# Reading a nanobody interface with a DUF3791 protein, one mutation at a time

The target is a DUF3791 domain-containing protein from Bacteroidales: MNFEQLCFTTFCVGSLADALKMSAGKVYGMLRSSGILTEYLLPGYEVLHTFSKEYIVDDLISYMKEKGVLE

The starting binder is a nanobody (VHH): QVQLQESGGGLVQPGGSLRLSCAASGFAFSNYAMSWVRQAPGEGREWVSTIRGSGGTTYYADSVKGRFTIARDNVKNTLYLLMDSLKSDDTAVYYCARLSHDPESLFYWGQGTQVTVSS

Structure prediction before any mutation:
């Protein structure tokens, strides 16, 4: 994980934590255990970081539900 | 197999307009959000706009808000980008994209259509 990917990960975790009213640590754990962090956010960084906050948050919530880490 | 084919690009003057089209096949088009992403020479790909499947919610990059309109026709399986008030900074190859939650293919891309804004 390079510096830009770390910054993007932190942004996504913080944005999701606010939207879901959860701690950042819990959100990070959910993204990591579901594979979304390592299989989606990091490999897709070059394009995903250019998306709006509004859309990337909505997309990540949808993917977390698909993976079963959210209800 | 997922196929996306863009068309409608061309050369326009600043302030001009274009309509891009993307023909989609090989998947249930109405079930997926569809995006436009552009790439200027020597740069990375930059997200432009997204439209959700049925329901039609739209999202835009700040650089194109008020000038570009994304639309879809779920009967014809076609995605559109209506570009008005074009600027030289809009010069790029424009790709139709479907975001995938499949780790083997994060995005499905078309071949792209060139838009050149020059006086």
């Amino acid at each position: 994980m390079n510096f830009e990917q770390l910054c993007f990960t932190t942004f996504c975790v913080g944005s999701l934590a606010d939207a879901l009213k959860m701690s950042a640590g819990k959100v990070y754990g959910m993204l990591r255990s579901s594979g979304i962090l390592t299989e989606y956010l990091l490999p897709g960084y070059e394009v995903l970081h250019t998306f709006s906050k509004e859309y990337i948050v909505d997309d990540l919530i949808s993917y977390m539900k698909e993976k079963g880490v959210l209800e | 197999q997922v196929q996306l084919q863009e068309s409608g690009g061309g050369l326009v003057q600043p302030g001009g307009s274009l309509r891009l089209s993307c023909a989609a096949s090989g998947f249930a088009f109405s079930n997926y959000a569809m995006s436009w992403v552009r790439q200027a020479p020597g740069e990375g790909r930059e997200w432009v706009s997204t439209i959700r499947g049925s329901g039609g919610t739209t999202y835009y990059a700040d650089s194109v808000k008020g000038r570009f309109t994304i639309a879809r026709d779920n009967v014809k399986n076609t995605l559109y980008l209506l570009m008005d008030s074009l600027k030289s900074d809009d010069t790029a190859v424009y790709y139709c994209a479907r975001l995938s939650h499949d780790p083997e293919s994060l995005f499905y891309w078309g071949q792209g259509t060139q838009v050149t804004v020059s006086s």

The site on the target is mostly helical. One stretch runs from E39 through the largely nonpolar Y40, P43, G44, V47 and L48 to T50. A loop carrying F51 and S52 then leads to an acidic stretch, where E54, D58, D59 and E66 lie among Y55, S62 and Y63.

Residues are numbered sequentially along each chain, not by an antibody scheme. Each mutant is made from, and compared with, the best design so far, called the template. All structures and binding effects here are computed predictions, with no experimental measurements behind them.

## L to Y at position 99

Binder L99, in CDR3, rests against target Y40 and L48. The predicted verdict on tyrosine here is neutral, and the template keeps leucine.

Y99 hydrogen-bonds to target Y55 and D59, and both it and binder W47 now touch Y55. The new polar contacts may roughly repay the nonpolar ones given up.

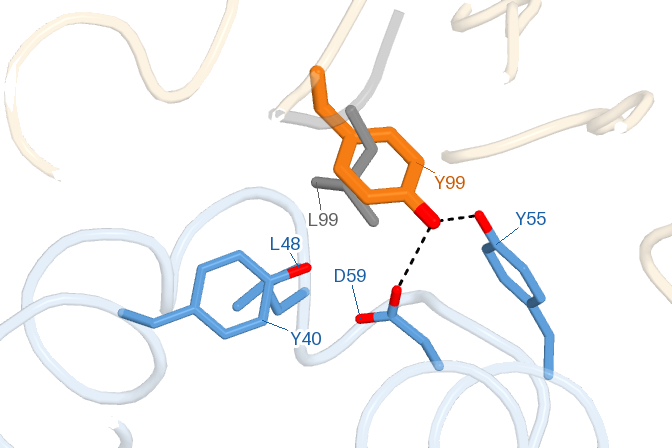
L to Y at position 99, with the old side chain gray, the new one orange, and target Y40, L48, Y55 and D59 blue. In every panel, a dashed line is a polar contact in that particular model; the discussion ignores those that don't recur across predictions.

## Y to R at position 59

Binder Y59, in CDR2, lies against target E54 and Y55 and hydrogen-bonds to D58. Given arginine instead, the mutant is expected to fall far short of the template in binding, so Y59 stays.

No reliable bound arrangement emerges. A positive charge might seem suited to this acidic patch, but it apparently cannot replace the aromatic ring and its hydroxyl.

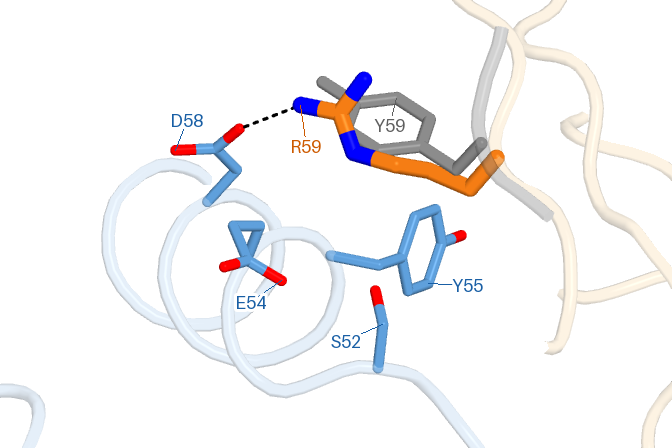
Y to R at position 59, with target S52, E54, Y55 and D58.

## S to F at position 35

Binder S35, in CDR1, only grazes target F51. Computed against the template, phenylalanine here is strongly negative for binding and is dropped.

The mutant cannot be placed on the target with confidence. One possibility is that the large ring crowds a space that accommodates serine.

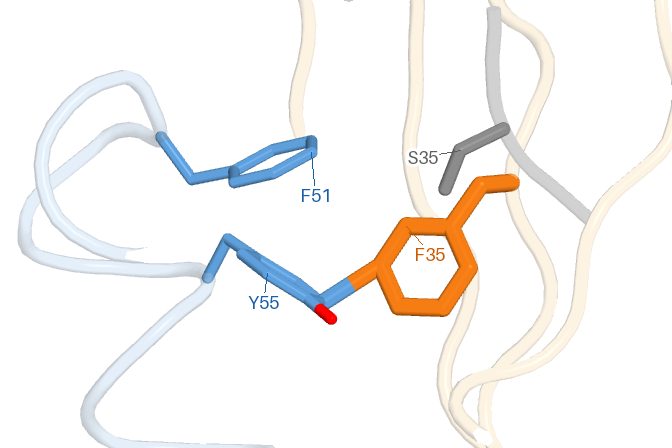
S to F at position 35, with target F51 and Y55.

## H to L at position 101

Binder H101, in CDR3, sits against target Y40 and Y63, hydrogen-bonds to D59 and E66, and has a backbone hydrogen bond to Y63. The leucine mutant is predicted to engage the target far less strongly than the template, which stands.

Its binding geometry is uncertain. Leucine's side chain cannot form hydrogen bonds, so it probably leaves the target's carboxylates without a partner.

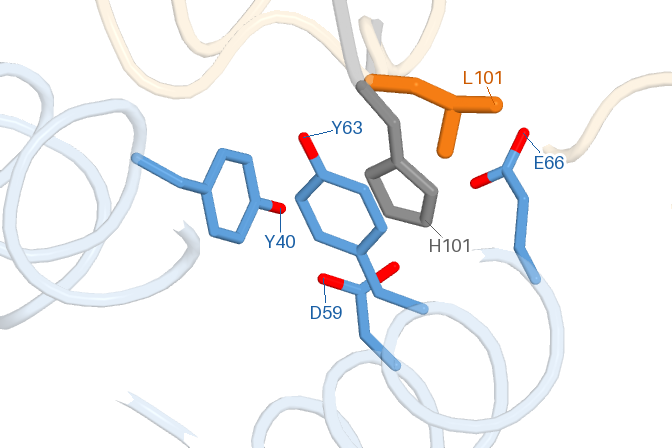
H to L at position 101, laid onto the template's pose, with target Y40, D59, Y63 and E66.

## Y to K at position 59

Lysine now replaces binder Y59, the partner of target E54, Y55 and D58. Modelled binding is greatly diminished, and tyrosine is retained.

As with arginine, there is no trustworthy complex to inspect. Together, these mutants suggest that tyrosine's shape and hydrogen bonding matter more here than opposite charge.

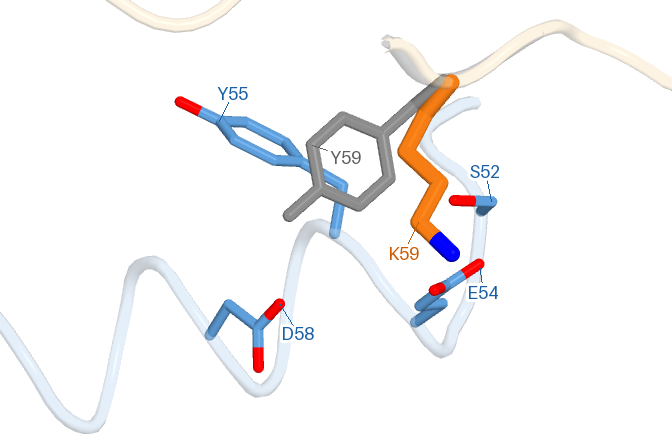
Y to K at position 59, laid onto the template's pose, with target S52, E54, Y55 and D58.

## A to D at position 33

Binder A33, in CDR1, makes only glancing contact with target Y55. With aspartate, predicted affinity is much higher, and this mutant becomes the template.

D33 hydrogen-bonds to target Y55. Binder R52 also gains a hydrogen bond to target S62, and binder L99 now reaches Y55. These additions seem to outweigh the repulsion expected from placing D33 near target D59.

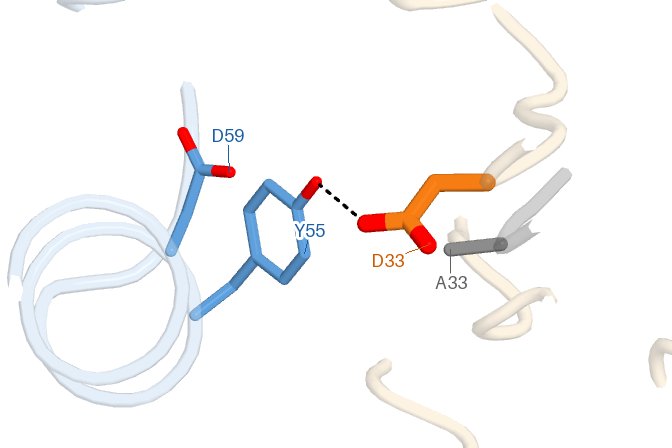
A to D at position 33, with target Y55 and D59.

## T to K at position 57

Binder T57, in CDR2, has no consistent contact with the target. For lysine here, the computed verdict is a gain, and K57 joins D33 in the template.

K57 forms salt bridges with target E54 and D58. Its length probably brings a positive charge within reach of these acids, and unlike lysine at binder position 59, it sacrifices no existing contact.

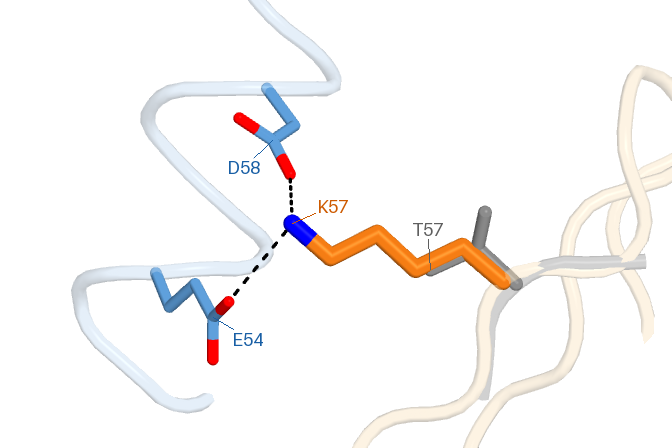
T to K at position 57, with target E54 and D58.

## H to R at position 101

Binder H101 still touches target Y40 and Y63 and hydrogen-bonds to D59 and E66. Given arginine, the mutant is expected to fall short of the template in binding and is set aside.

R101 keeps the contacts with both tyrosines, forms salt bridges with both acids and hydrogen-bonds to the backbone of D59. Elsewhere, binder L99 shifts from target Y55 to Y40, binder R52 leaves Y55, and binder F107 leaves target G44. Accommodating the longer side chain may cost more than the salt bridges return.

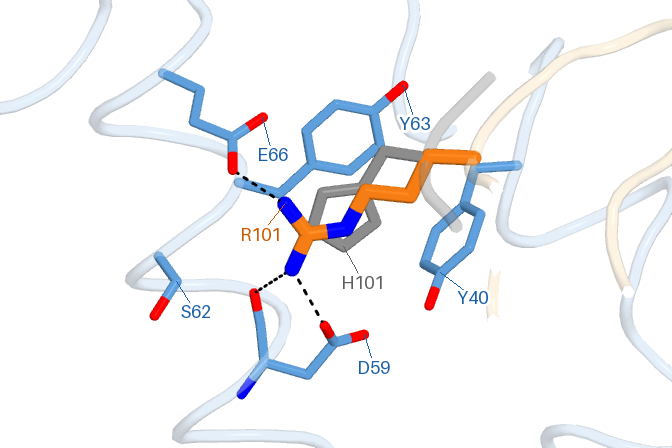
H to R at position 101, with target Y40, D59, S62, Y63 and E66.

## R to I at position 52

Binder R52, in CDR2, leans on target Y55 and hydrogen-bonds to S62. The computed effect of isoleucine is negative for binding, so arginine remains.

I52 makes no lasting target contact, although binder L99 picks up target Y40. The lost contacts could matter, or a branched, nonpolar side chain could simply be ill suited to these polar surroundings.

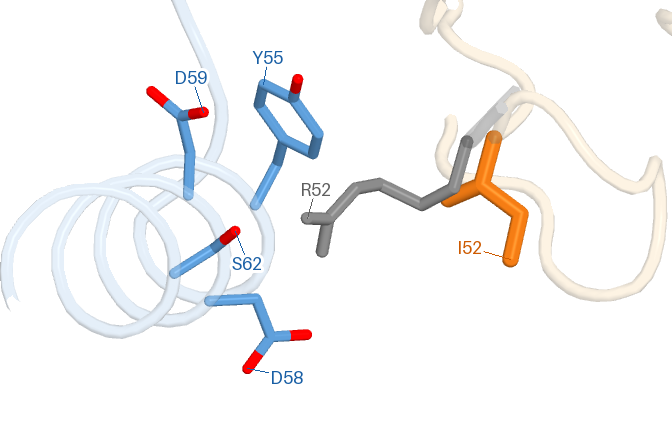
R to I at position 52, with target Y55, D58, D59 and S62.

## L to I at position 106

Binder L106, in CDR3, nestles against target Y40 and P43. The isoleucine mutant is predicted to engage the target more strongly than the template, and I106 is carried forward.

I106 touches the same residues, while its neighbours adjust. Binder L99 exchanges target F51 for Y40, and binder F107 exchanges target G44 for F51. Moving the side chain's branch point may let this nonpolar cluster fit together better.

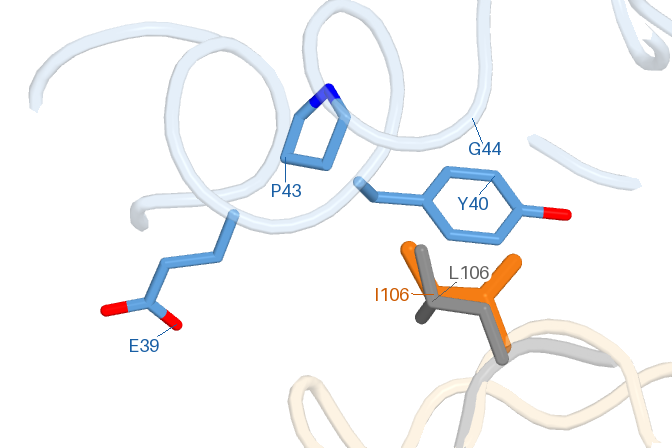
L to I at position 106, with target E39, Y40, P43 and G44.

## R to Q at position 52

Glutamine now replaces binder R52, which contacts target Y55 and S62. Predicted binding is about preserved, and the template is unchanged.

Like isoleucine, Q52 has no stable hold on the target, so losing arginine's contacts is unlikely to explain the isoleucine result alone. Polarity or shape may be the difference, though the templates also differ at position 106.

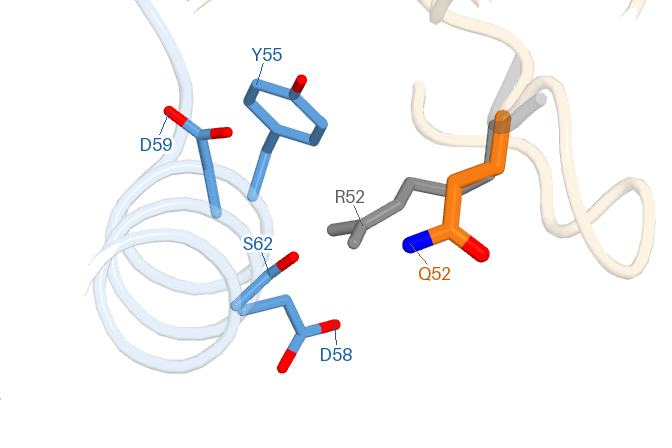
R to Q at position 52, with target Y55, D58, D59 and S62.

## H to R at position 101, alongside I106

On the template carrying I106, arginine replaces binder H101 among target Y40, D59, Y63 and E66. Predicted affinity is lower than the template's, and histidine stays.

R101 again forms salt bridges with target D59 and E66, and now hydrogen-bonds to S62, while binder I106 reaches target G44. Binder R52 again loses target Y55, but the glutamine mutant suggests that contact is dispensable. The contacts do not readily explain the loss; histidine's compact ring may just fit better.

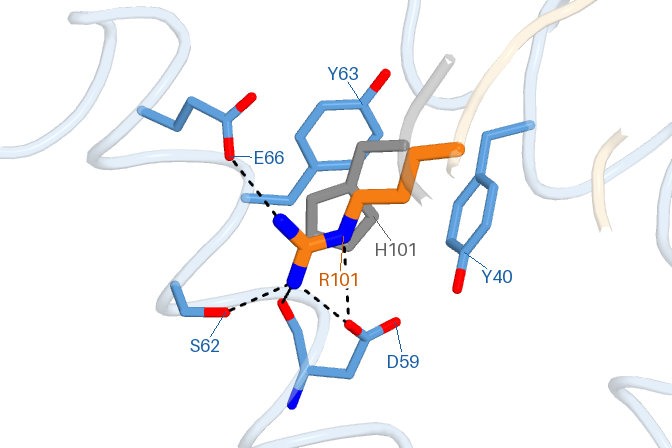
H to R at position 101, with target Y40, D59, S62, Y63 and E66.

## F to I at position 107

Binder F107, in CDR3, covers target V47, L48 and F51. The predicted verdict on isoleucine is a loss, so phenylalanine is kept.

I107 reaches only target V47, and binder L99 switches from target Y40 to F51. The smaller side chain probably cannot span this hydrophobic patch.

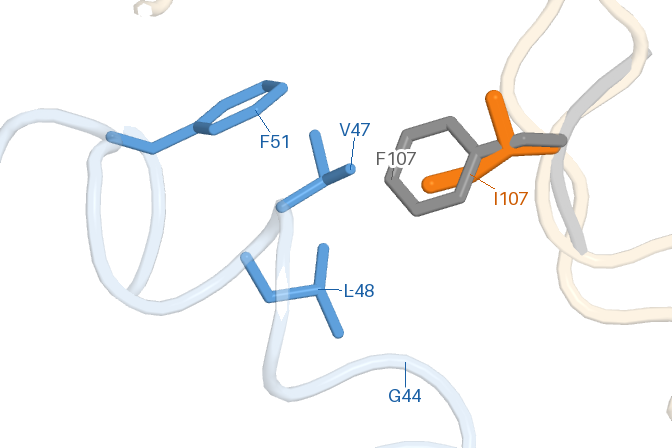
F to I at position 107, with target G44, V47, L48 and F51.

## D to A at position 33

Binder D33 touches and hydrogen-bonds to target Y55, while lying near the like charge of target D59. Given alanine again, the mutant is expected to bind less well than the template, and D33 is retained.

A33 scarcely meets Y55, and binder R52 loses its contacts with target Y55 and S62. The reversal supports the idea that aspartate's hydrogen bond is worth the nearby repulsion.

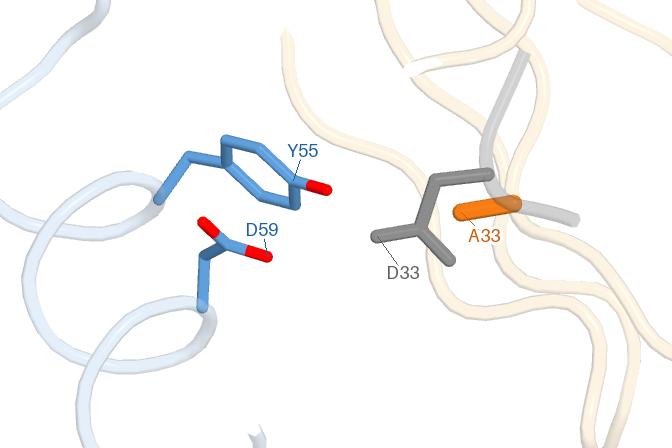
D to A at position 33, with target Y55 and D59.

## P to N at position 103

Binder P103, in CDR3, rests on target E39. Computed against the template, asparagine leaves binding essentially flat, and proline stays.

N103 only brushes target E39 and Y63. This suggests that neither proline's rigidity nor its contact contributes much.

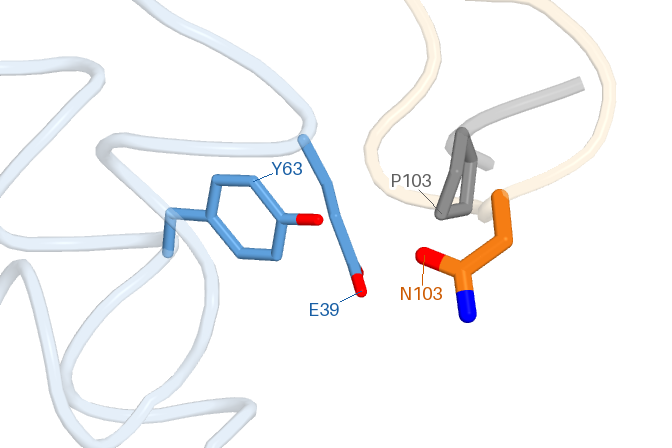
P to N at position 103, with target E39 and Y63.

## Y to R at position 59, alongside D33, K57 and I106

Binder Y59 now lies against target E54, Y55 and D58, and still hydrogen-bonds to D58. The arginine mutant is predicted to engage the target far less strongly than this template and is not kept.

This time the contacts can be read. R59 touches target Y55 and forms a salt bridge with D58, but no longer packs against E54 or D58. Binder D33 and R52 lose their packing against Y55, and R52 loses its bond to target S62. The tyrosine ring plausibly organizes this whole cluster.

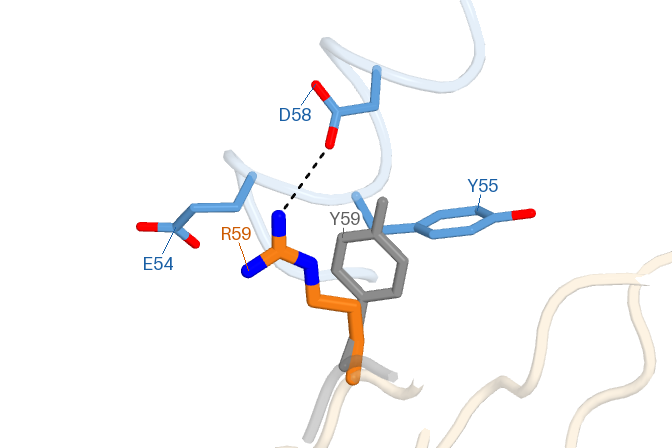
Y to R at position 59, with target E54, Y55 and D58.

## L to F at position 99

Binder L99 now contacts target Y40 and Y55. With phenylalanine, modelled binding is diminished, so leucine remains.

F99 touches target Y40, L48, F51, Y55 and D59, and binder H101 adds packing against D59, but binder D33 and R52 no longer pack against Y55. The ring may crowd its neighbours and shield target D59 without offering a hydrogen bond. Tyrosine did offer one, which could explain its neutral result, although that was on the starting template.

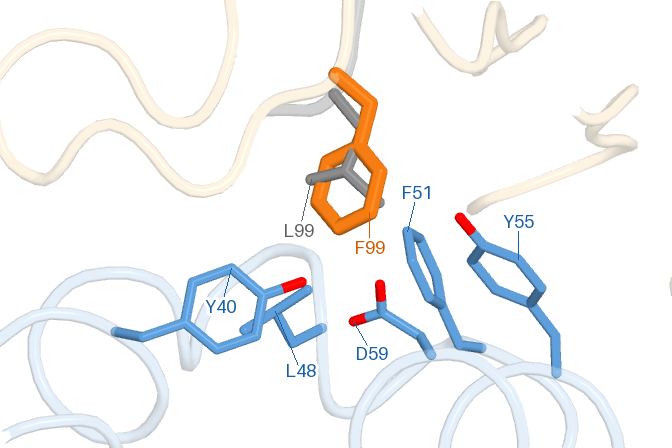
L to F at position 99, with target Y40, L48, F51, Y55 and D59.

## The final design

The best design combines A to D at position 33, T to K at position 57 and L to I at position 106. It is predicted to bind far better than the start, and its interface is modelled with confidence.

Its sequence is: QVQLQESGGGLVQPGGSLRLSCAASGFAFSNYDMSWVRQAPGEGREWVSTIRGSGGKTYYADSVKGRFTIARDNVKNTLYLLMDSLKSDDTAVYYCARLSHDPESIFYWGQGTQVTVSS

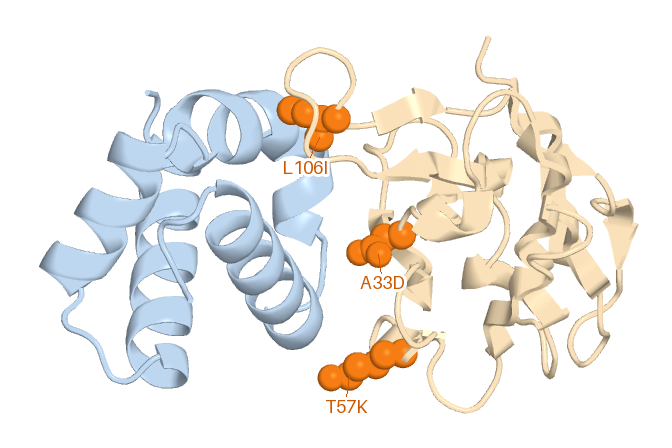
The whole final complex, with the target pale blue, the binder pale orange and the side chains that differ from the start as orange spheres.

## What this target wants from a binder

Along the target's acidic stretch, the predictions favor precisely placed polar groups. Binder Y59 supplies a ring and a hydrogen bond to target D58, binder D33 bonds to target Y55, and the compact binder H101 bridges target D59 and E66. A positive charge is favored at binder position 57, where lysine reaches target E54 and D58.

On the nonpolar stretch, they favor leucine at binder position 99, isoleucine over leucine at 106, and a broad phenylalanine ring at 107. Binder W47, T50 and W109 also line the interface, but their preferences are untested. Binder position 103 tolerates asparagine, and position 52 tolerates glutamine but fares worse with isoleucine.

The predictions argue against a bulky ring at binder position 35, phenylalanine at 99, arginine or lysine at 59, and leucine or arginine at 101. Extra contacts and salt bridges are not enough in themselves: the favored designs add them while leaving the binder's Y59, H101 and F107 in place.